# Fitting a helical minibinder to the loops of a cupin

Loops make an awkward binding site. Their prolines and glycines offer little side chain to grip, their exposed backbone needs hydrogen-bond partners, and nearby carboxylates are costly to take out of water. That is the problem posed here by a cupin type-2 domain-containing protein from Desulfarculaceae. All structures and binding outcomes below are computed, and none has been measured.

Target sequence: MLHKKADQLGFFTAQDGCLLAEVLHPSNDPMAGEISLARACLPPGQSTTPHRLEFLEIYYVLRGRGVLHQDGQAQEVGPESCVYLPPGSRQWIENTGLDDLVFLCVCHPAWRAEGDHPA

Starting binder, 68 residues: NKEEDERLKRAAREIGEEFYFEWREKGKPVNVLFKKVIKEAEKQGLSLIQTYKLIRYVSEEVKELARQ

Computed backbone of the complex, before any changes:
Amino acid sequence: MLHKKADQLGFFTAQDGCLLAEVLHPSNDPMAGEISLARACLPPGQSTTPHRLEFLEIYYVLRGRGVLHQDGQAQEVGPESCVYLPPGSRQWIENTGLDDLVFLCVCHPAWRAEGDHPA
Amino acid sequence: NKEEDERLKRAAREIGEEFYFEWREKGKPVNVLFKKVIKEAEKQGLSLIQTYKLIRYVSEEVKELARQ
């Protein structure tokens, strides 16, 4: 059994001001498979940089309000929203509320820098 | 540091009043107004940490004004 508490993890500032914690990653953790799980915090007024991933991504919103963009489409998201993005989508998310936008990111294969491209 | 935080909180009260007016009276979107706060903070030479704290303090001021 591998157990991690996200509130005990260090956050780091990613490009664009998003605060990220890698909760589960095969490169950091004794786990099988090729899935990664990150917890992201996007302060008010912040947006992620548009990018394309070579892998799928699932957003799961825990708190706050935002807009998720995919290939010119826009979807309002809030707590309990779950969004699947196929590989190759041009994607970014913006915080449109007064509070932090907090969400989980699941990637398969596990996120890696060489598969994450500015778009 | 306690002195730095108090300076940021004082700035946030003034910024929050202007923010609230622009939001409620002029109908400007919340995210547009926060982007202006961030840009001004950068122009004034605030660090990323200071800017993040300022945004949080402004958010709290605006929410407090909305309760009144």

At the start, the binder's F19, W23, V30, F34 and V62 gather around target L98. Its second helix also meets target T96, G97, P44 and G45. Its third lies against target P43 and P44 and makes polar contacts with L98, D99 and D100. Each trial is compared with the baseline, the best design up to that point.

## The two main target loops

Trial 1 is W23V, Y52V and R56K: probably a far worse binder. The valines replace rings that rest on target L98 and P43, and lysine shortens the side chain paired with target D100. Lost packing is a plausible cause, but the variant has no reliable bound pose to inspect.

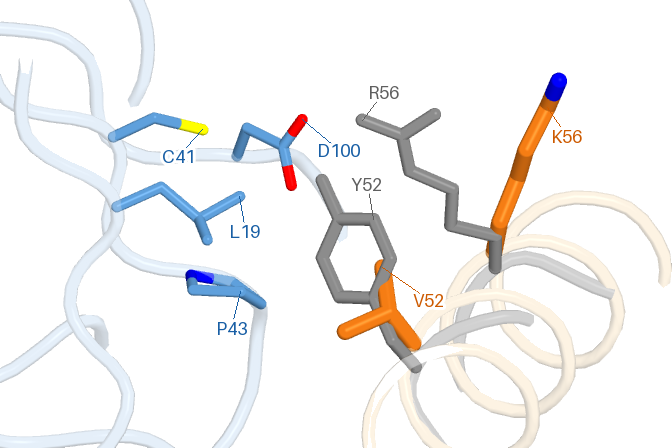
Y52V and R56K overlaid on the earlier pose near target L19, P43 and D100, with old side chains gray, new ones orange and target residues blue. Dashes in these pictures mark polar contacts in a single prediction; only those that persist from model to model count as bonds in the text.

In trial 2, the F34Y, K53R, I55Q variant is predicted to perform far below the baseline. Binder F34 bridges target P44 and L98, I55 lies on P44, and K53 has no lasting contact. The model cannot place this variant, perhaps because polar groups now enter a nonpolar contact.

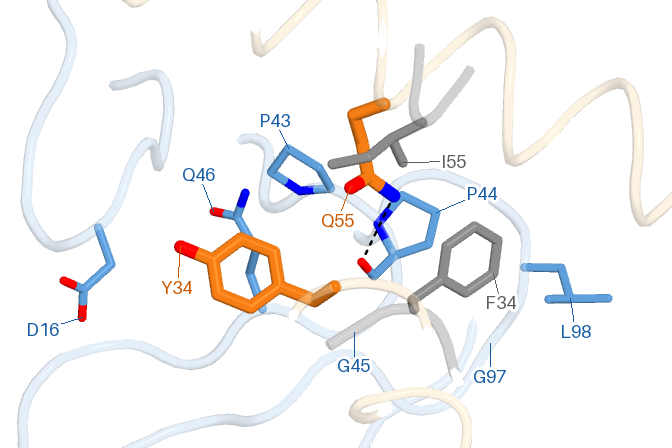
F34Y and I55Q beside target P44, G45 and L98.

## The acidic edge

Trial 3, with R56L, S59D and K63A, is expected to leave the binder much poorer. It removes the salt bridges to target D100 and D99 and swaps the hydroxyl bonded to the L98 backbone for a carboxylate. Charge repulsion could explain why no convincing complex emerges.

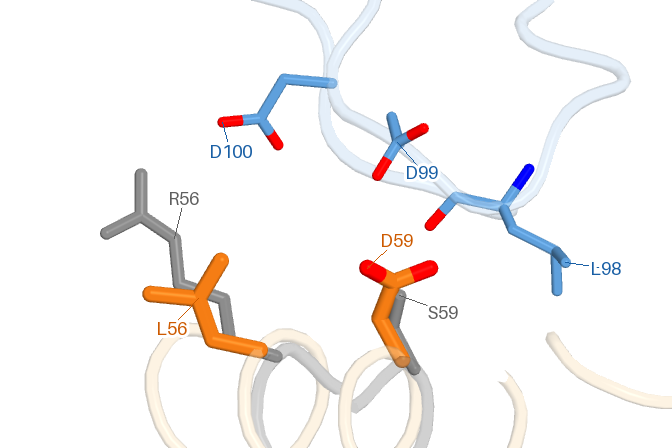
S59D and R56L overlaid on the earlier pose near target L98, D99 and D100.

Trial 4 tries R56Y, S59D and K63W: again, probably a far worse binder. Aromatic rings cannot replace the ion pairs with the target aspartates, and the pose stays unresolved. Both trials include S59D, so its cost cannot be separated from that of losing the positive charges.

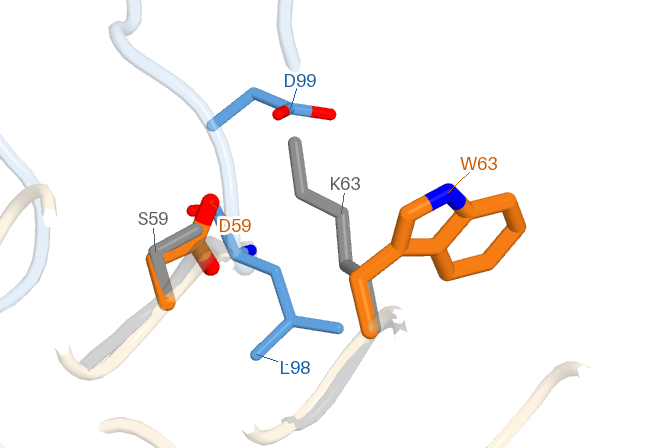
K63W and S59D overlaid on the earlier pose near target L98 and D99.

## Around target L98 and its neighbors

The F19M, V30R, F34Y variant of trial 5 performs far worse than the baseline in the prediction. All three original residues touch target L98, and V30 also covers G97. A long, charged arginine seems ill suited to that cluster, though no dependable pose is available to check.

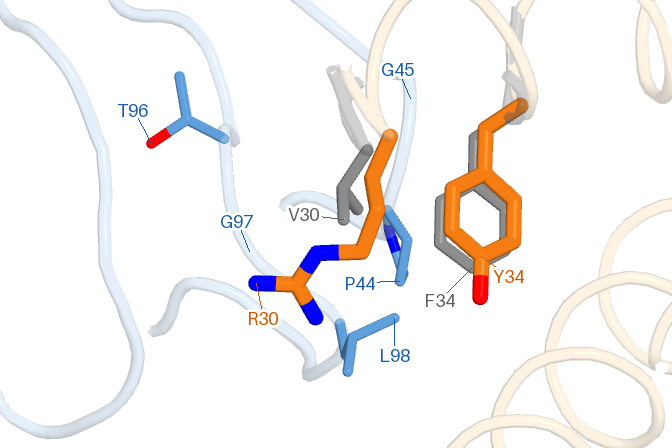
V30R and F34Y overlaid on the earlier pose near target P44, G97 and L98.

In trial 6, F19Y, F34Y and K63Y are predicted to weaken binding greatly. Two rings on target L98 acquire hydroxyls, and the bridge to D99 goes. The binding arrangement becomes uncertain; burying a hydroxyl without a partner is one possible cost.

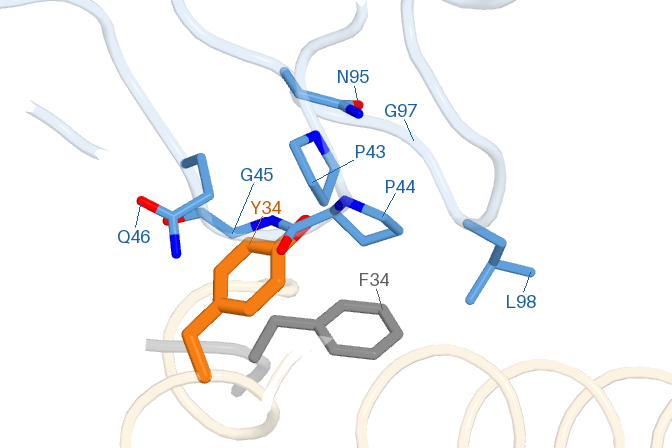
F34Y overlaid on the earlier pose near target P44, G45 and L98.

Trial 7 brings F19Y, N31Q and R56H: likely a much worse binder. Besides altering a ring on target L98, it lengthens the amide against T96 and offers D100 a shorter, mostly neutral histidine. The salt bridge would probably suffer, but the model settles on no clear complex.

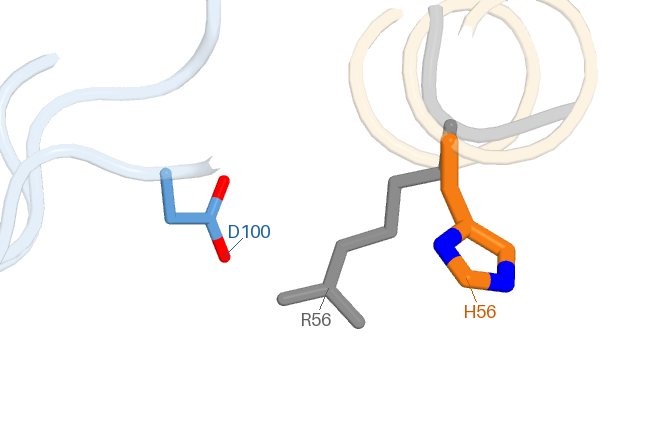
R56H overlaid on the earlier pose near target D100.

## The proline turn and the adjoining strands

Trial 8's F34Y, K35E, I55T variant is computed to fall far below the baseline. It reverses the charge beside target G45 and makes both residues on P44 more polar, leaving no trustworthy pose. F34Y recurs in these losses, which makes it suspect, but it is never tested alone.

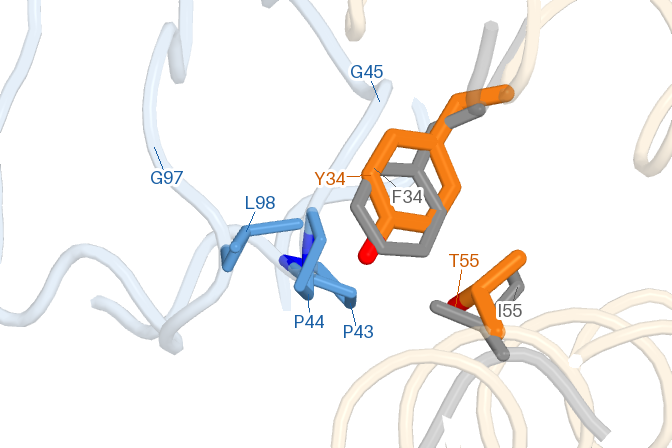
F34Y and I55T beside target P44, G45 and L98.

In trial 9, L48I, T51I and I55T are predicted to make a better binder, and this becomes the baseline. Binder position 48 still has no regular contact, I51 now grazes target Q46, and T55 only brushes P43 and P44, where isoleucine rested on P44. Binder F34 picks up target G45 as K35 loses its hold there. These small shifts do not clearly explain the gain, but they show that I55T can be tolerated.

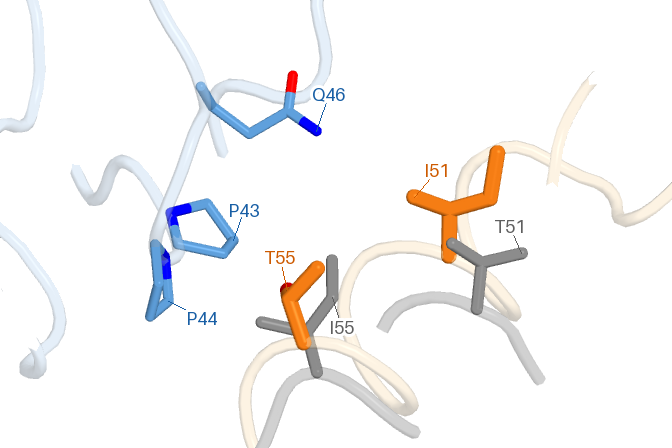
I55T and T51I beside target P43, P44 and Q46.

Trial 10 adds P29S, L33I and Y52W: probably a far worse binder. Only Y52 has steady contacts, with target L19 and P43 in this baseline. The variant cannot be placed reliably. Tryptophan may be too bulky, or the other edits may disturb the binder's own fold.

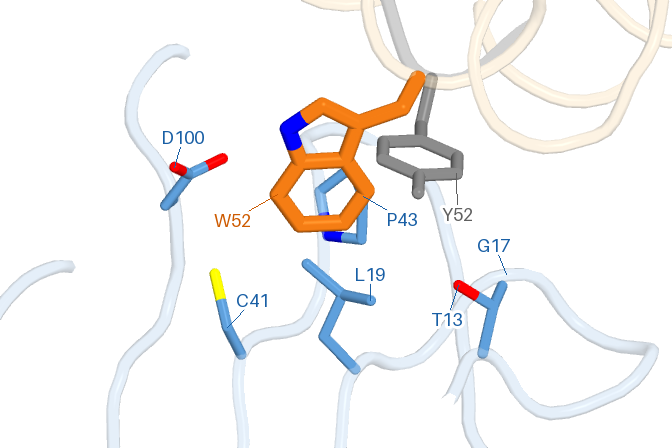
Y52W beside target T13, L19 and P43.

In trial 11, the E42Q, I49N, Y52F variant is predicted to outperform the baseline and takes its place. Binder N49 hydrogen-bonds to target T13, which isoleucine only skimmed. F52 keeps target L19 and P43 and adds T13, G17 and Q46, while binder I48 settles onto T13. Position 42 stays out of steady contact. Shedding the hydroxyl may let the ring seat more closely, with asparagine pairing alongside, though the credit belongs to the set.

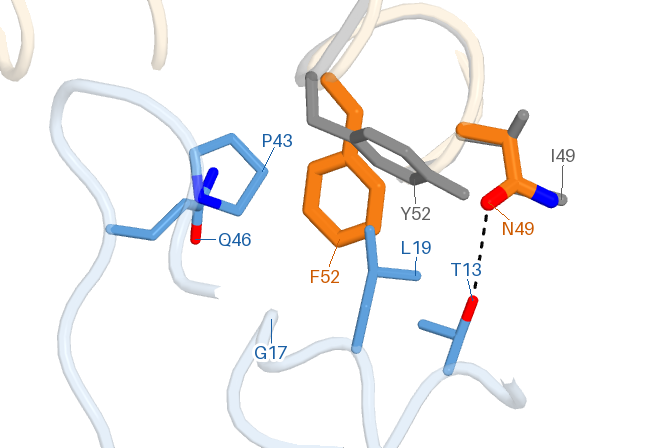
Y52F and I49N beside target T13, G17, L19, P43 and Q46.

Trial 12, with I51K, F52E and T55K, is expected to leave the binder far poorer. Charges replace the broadly packed ring and the light contacts with target Q46, P43 and P44. No credible pose remains, plausibly because this largely nonpolar surface cannot repay their loss of water.

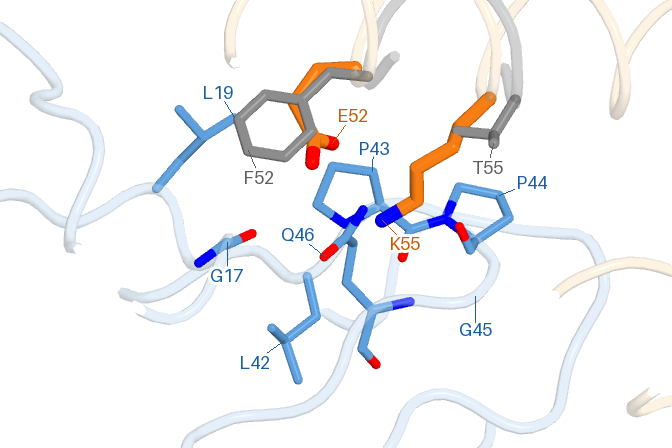
F52E and T55K overlaid on the earlier pose near target L19, P43, P44 and Q46.

## The glycine contacts and the flanks

Trial 13 is N31L, I38Q and I48Y: probably a much worse binder. Leucine replaces the amide against target T96, glutamine puts a polar group by G45, and tyrosine adds bulk at T13. Any of these could upset the fit, and the uncertain pose cannot tell us which.

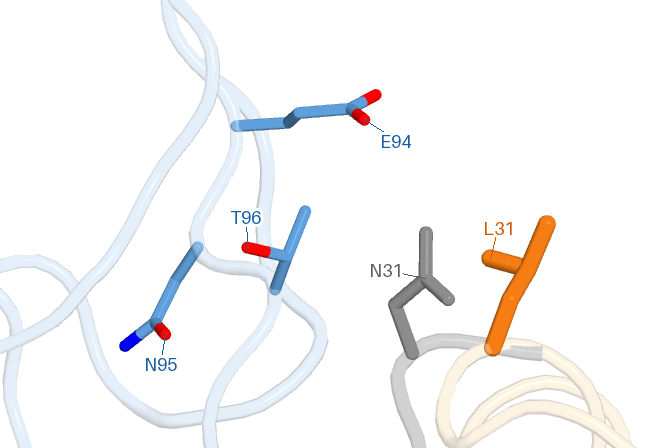
N31L beside target E94, N95 and T96.

The V30L, F34I, K35I variant of trial 14 is modelled as performing far below the baseline, without a dependable pose. Binder V30 meets target G97 and L98, F34 spans P44, G45 and L98, and K35 is peripheral. Every replacement is hydrophobic, suggesting that shape matters as well as greasiness.

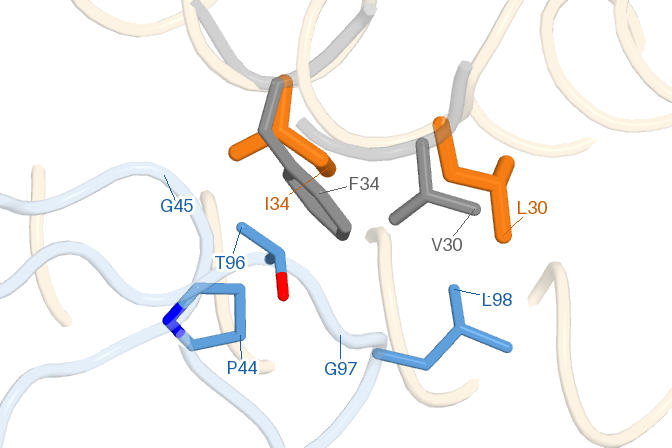
F34I and V30L overlaid on the earlier pose near target P44, G45, G97 and L98.

In trial 15, I38A, N49L and F52L are predicted to weaken binding sharply. Alanine offers less to target G45, L49 cannot make the side-chain hydrogen bond to T13, and L52 lacks the flat face that spanned L19 and P43. Together, these losses may explain why the binder finds no secure position.

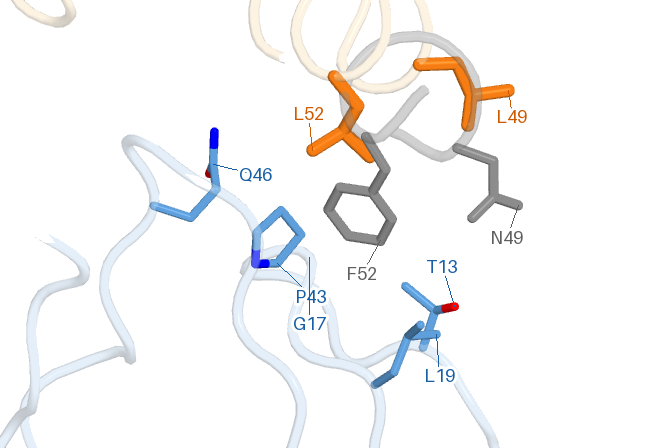
F52L and N49L beside target T13, L19 and P43.

Trial 16 tries V30Y, N49Y and S59I: likely a far worse binder. A large ring replaces valine against target G97 and L98, and the residues bonded to T13 and the L98 backbone both grow. Crowding and lost hydrogen bonds are reasonable guesses, since the complex is again unresolved.

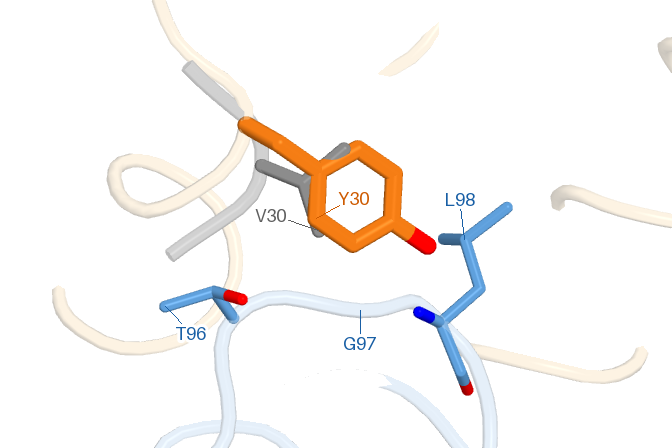
V30Y overlaid on the earlier pose near target T96, G97 and L98.

## What this target wants

The best design comes from trial 11 and carries E42Q, L48I, I49N, T51I, Y52F and I55T. It is predicted to bind far better than the start, with a confidently modelled interface.

Final binder: NKEEDERLKRAAREIGEEFYFEWREKGKPVNVLFKKVIKEAQKQGLSINQIFKLTRYVSEEVKELARQ

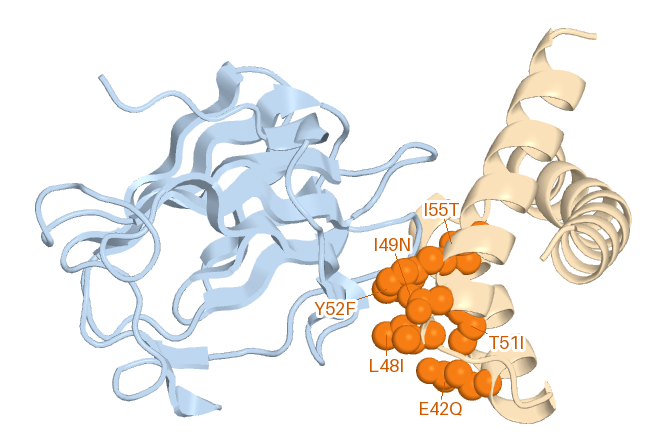
The final complex, with the target pale blue, the binder pale orange and side chains changed from the start as orange spheres.

The predictions favor a hydrophobic collar around target L98, made of binder F19, W23, V30, F34 and V62, with F34 also reaching P44 and G45. Binder I38 covers target G45, and N31 rests on T96. At binder position 52 they favor phenylalanine across target L19, P43 and their neighbors, with I48 packing on T13 and N49 hydrogen-bonding to it. The acidic edge suits positive side chains, binder R56 for target D100 and K63 for D99, with the small hydroxyl of S59 bonded to the L98 backbone.

They disfavor adding charges or hydroxyls to the collar, reshaping its side chains, putting charge or a different bulk at position 52, and giving up the salt bridges or hydrogen bonds. Every trial combines edits, so these preferences are inferences, firmer for each patch than for any single residue.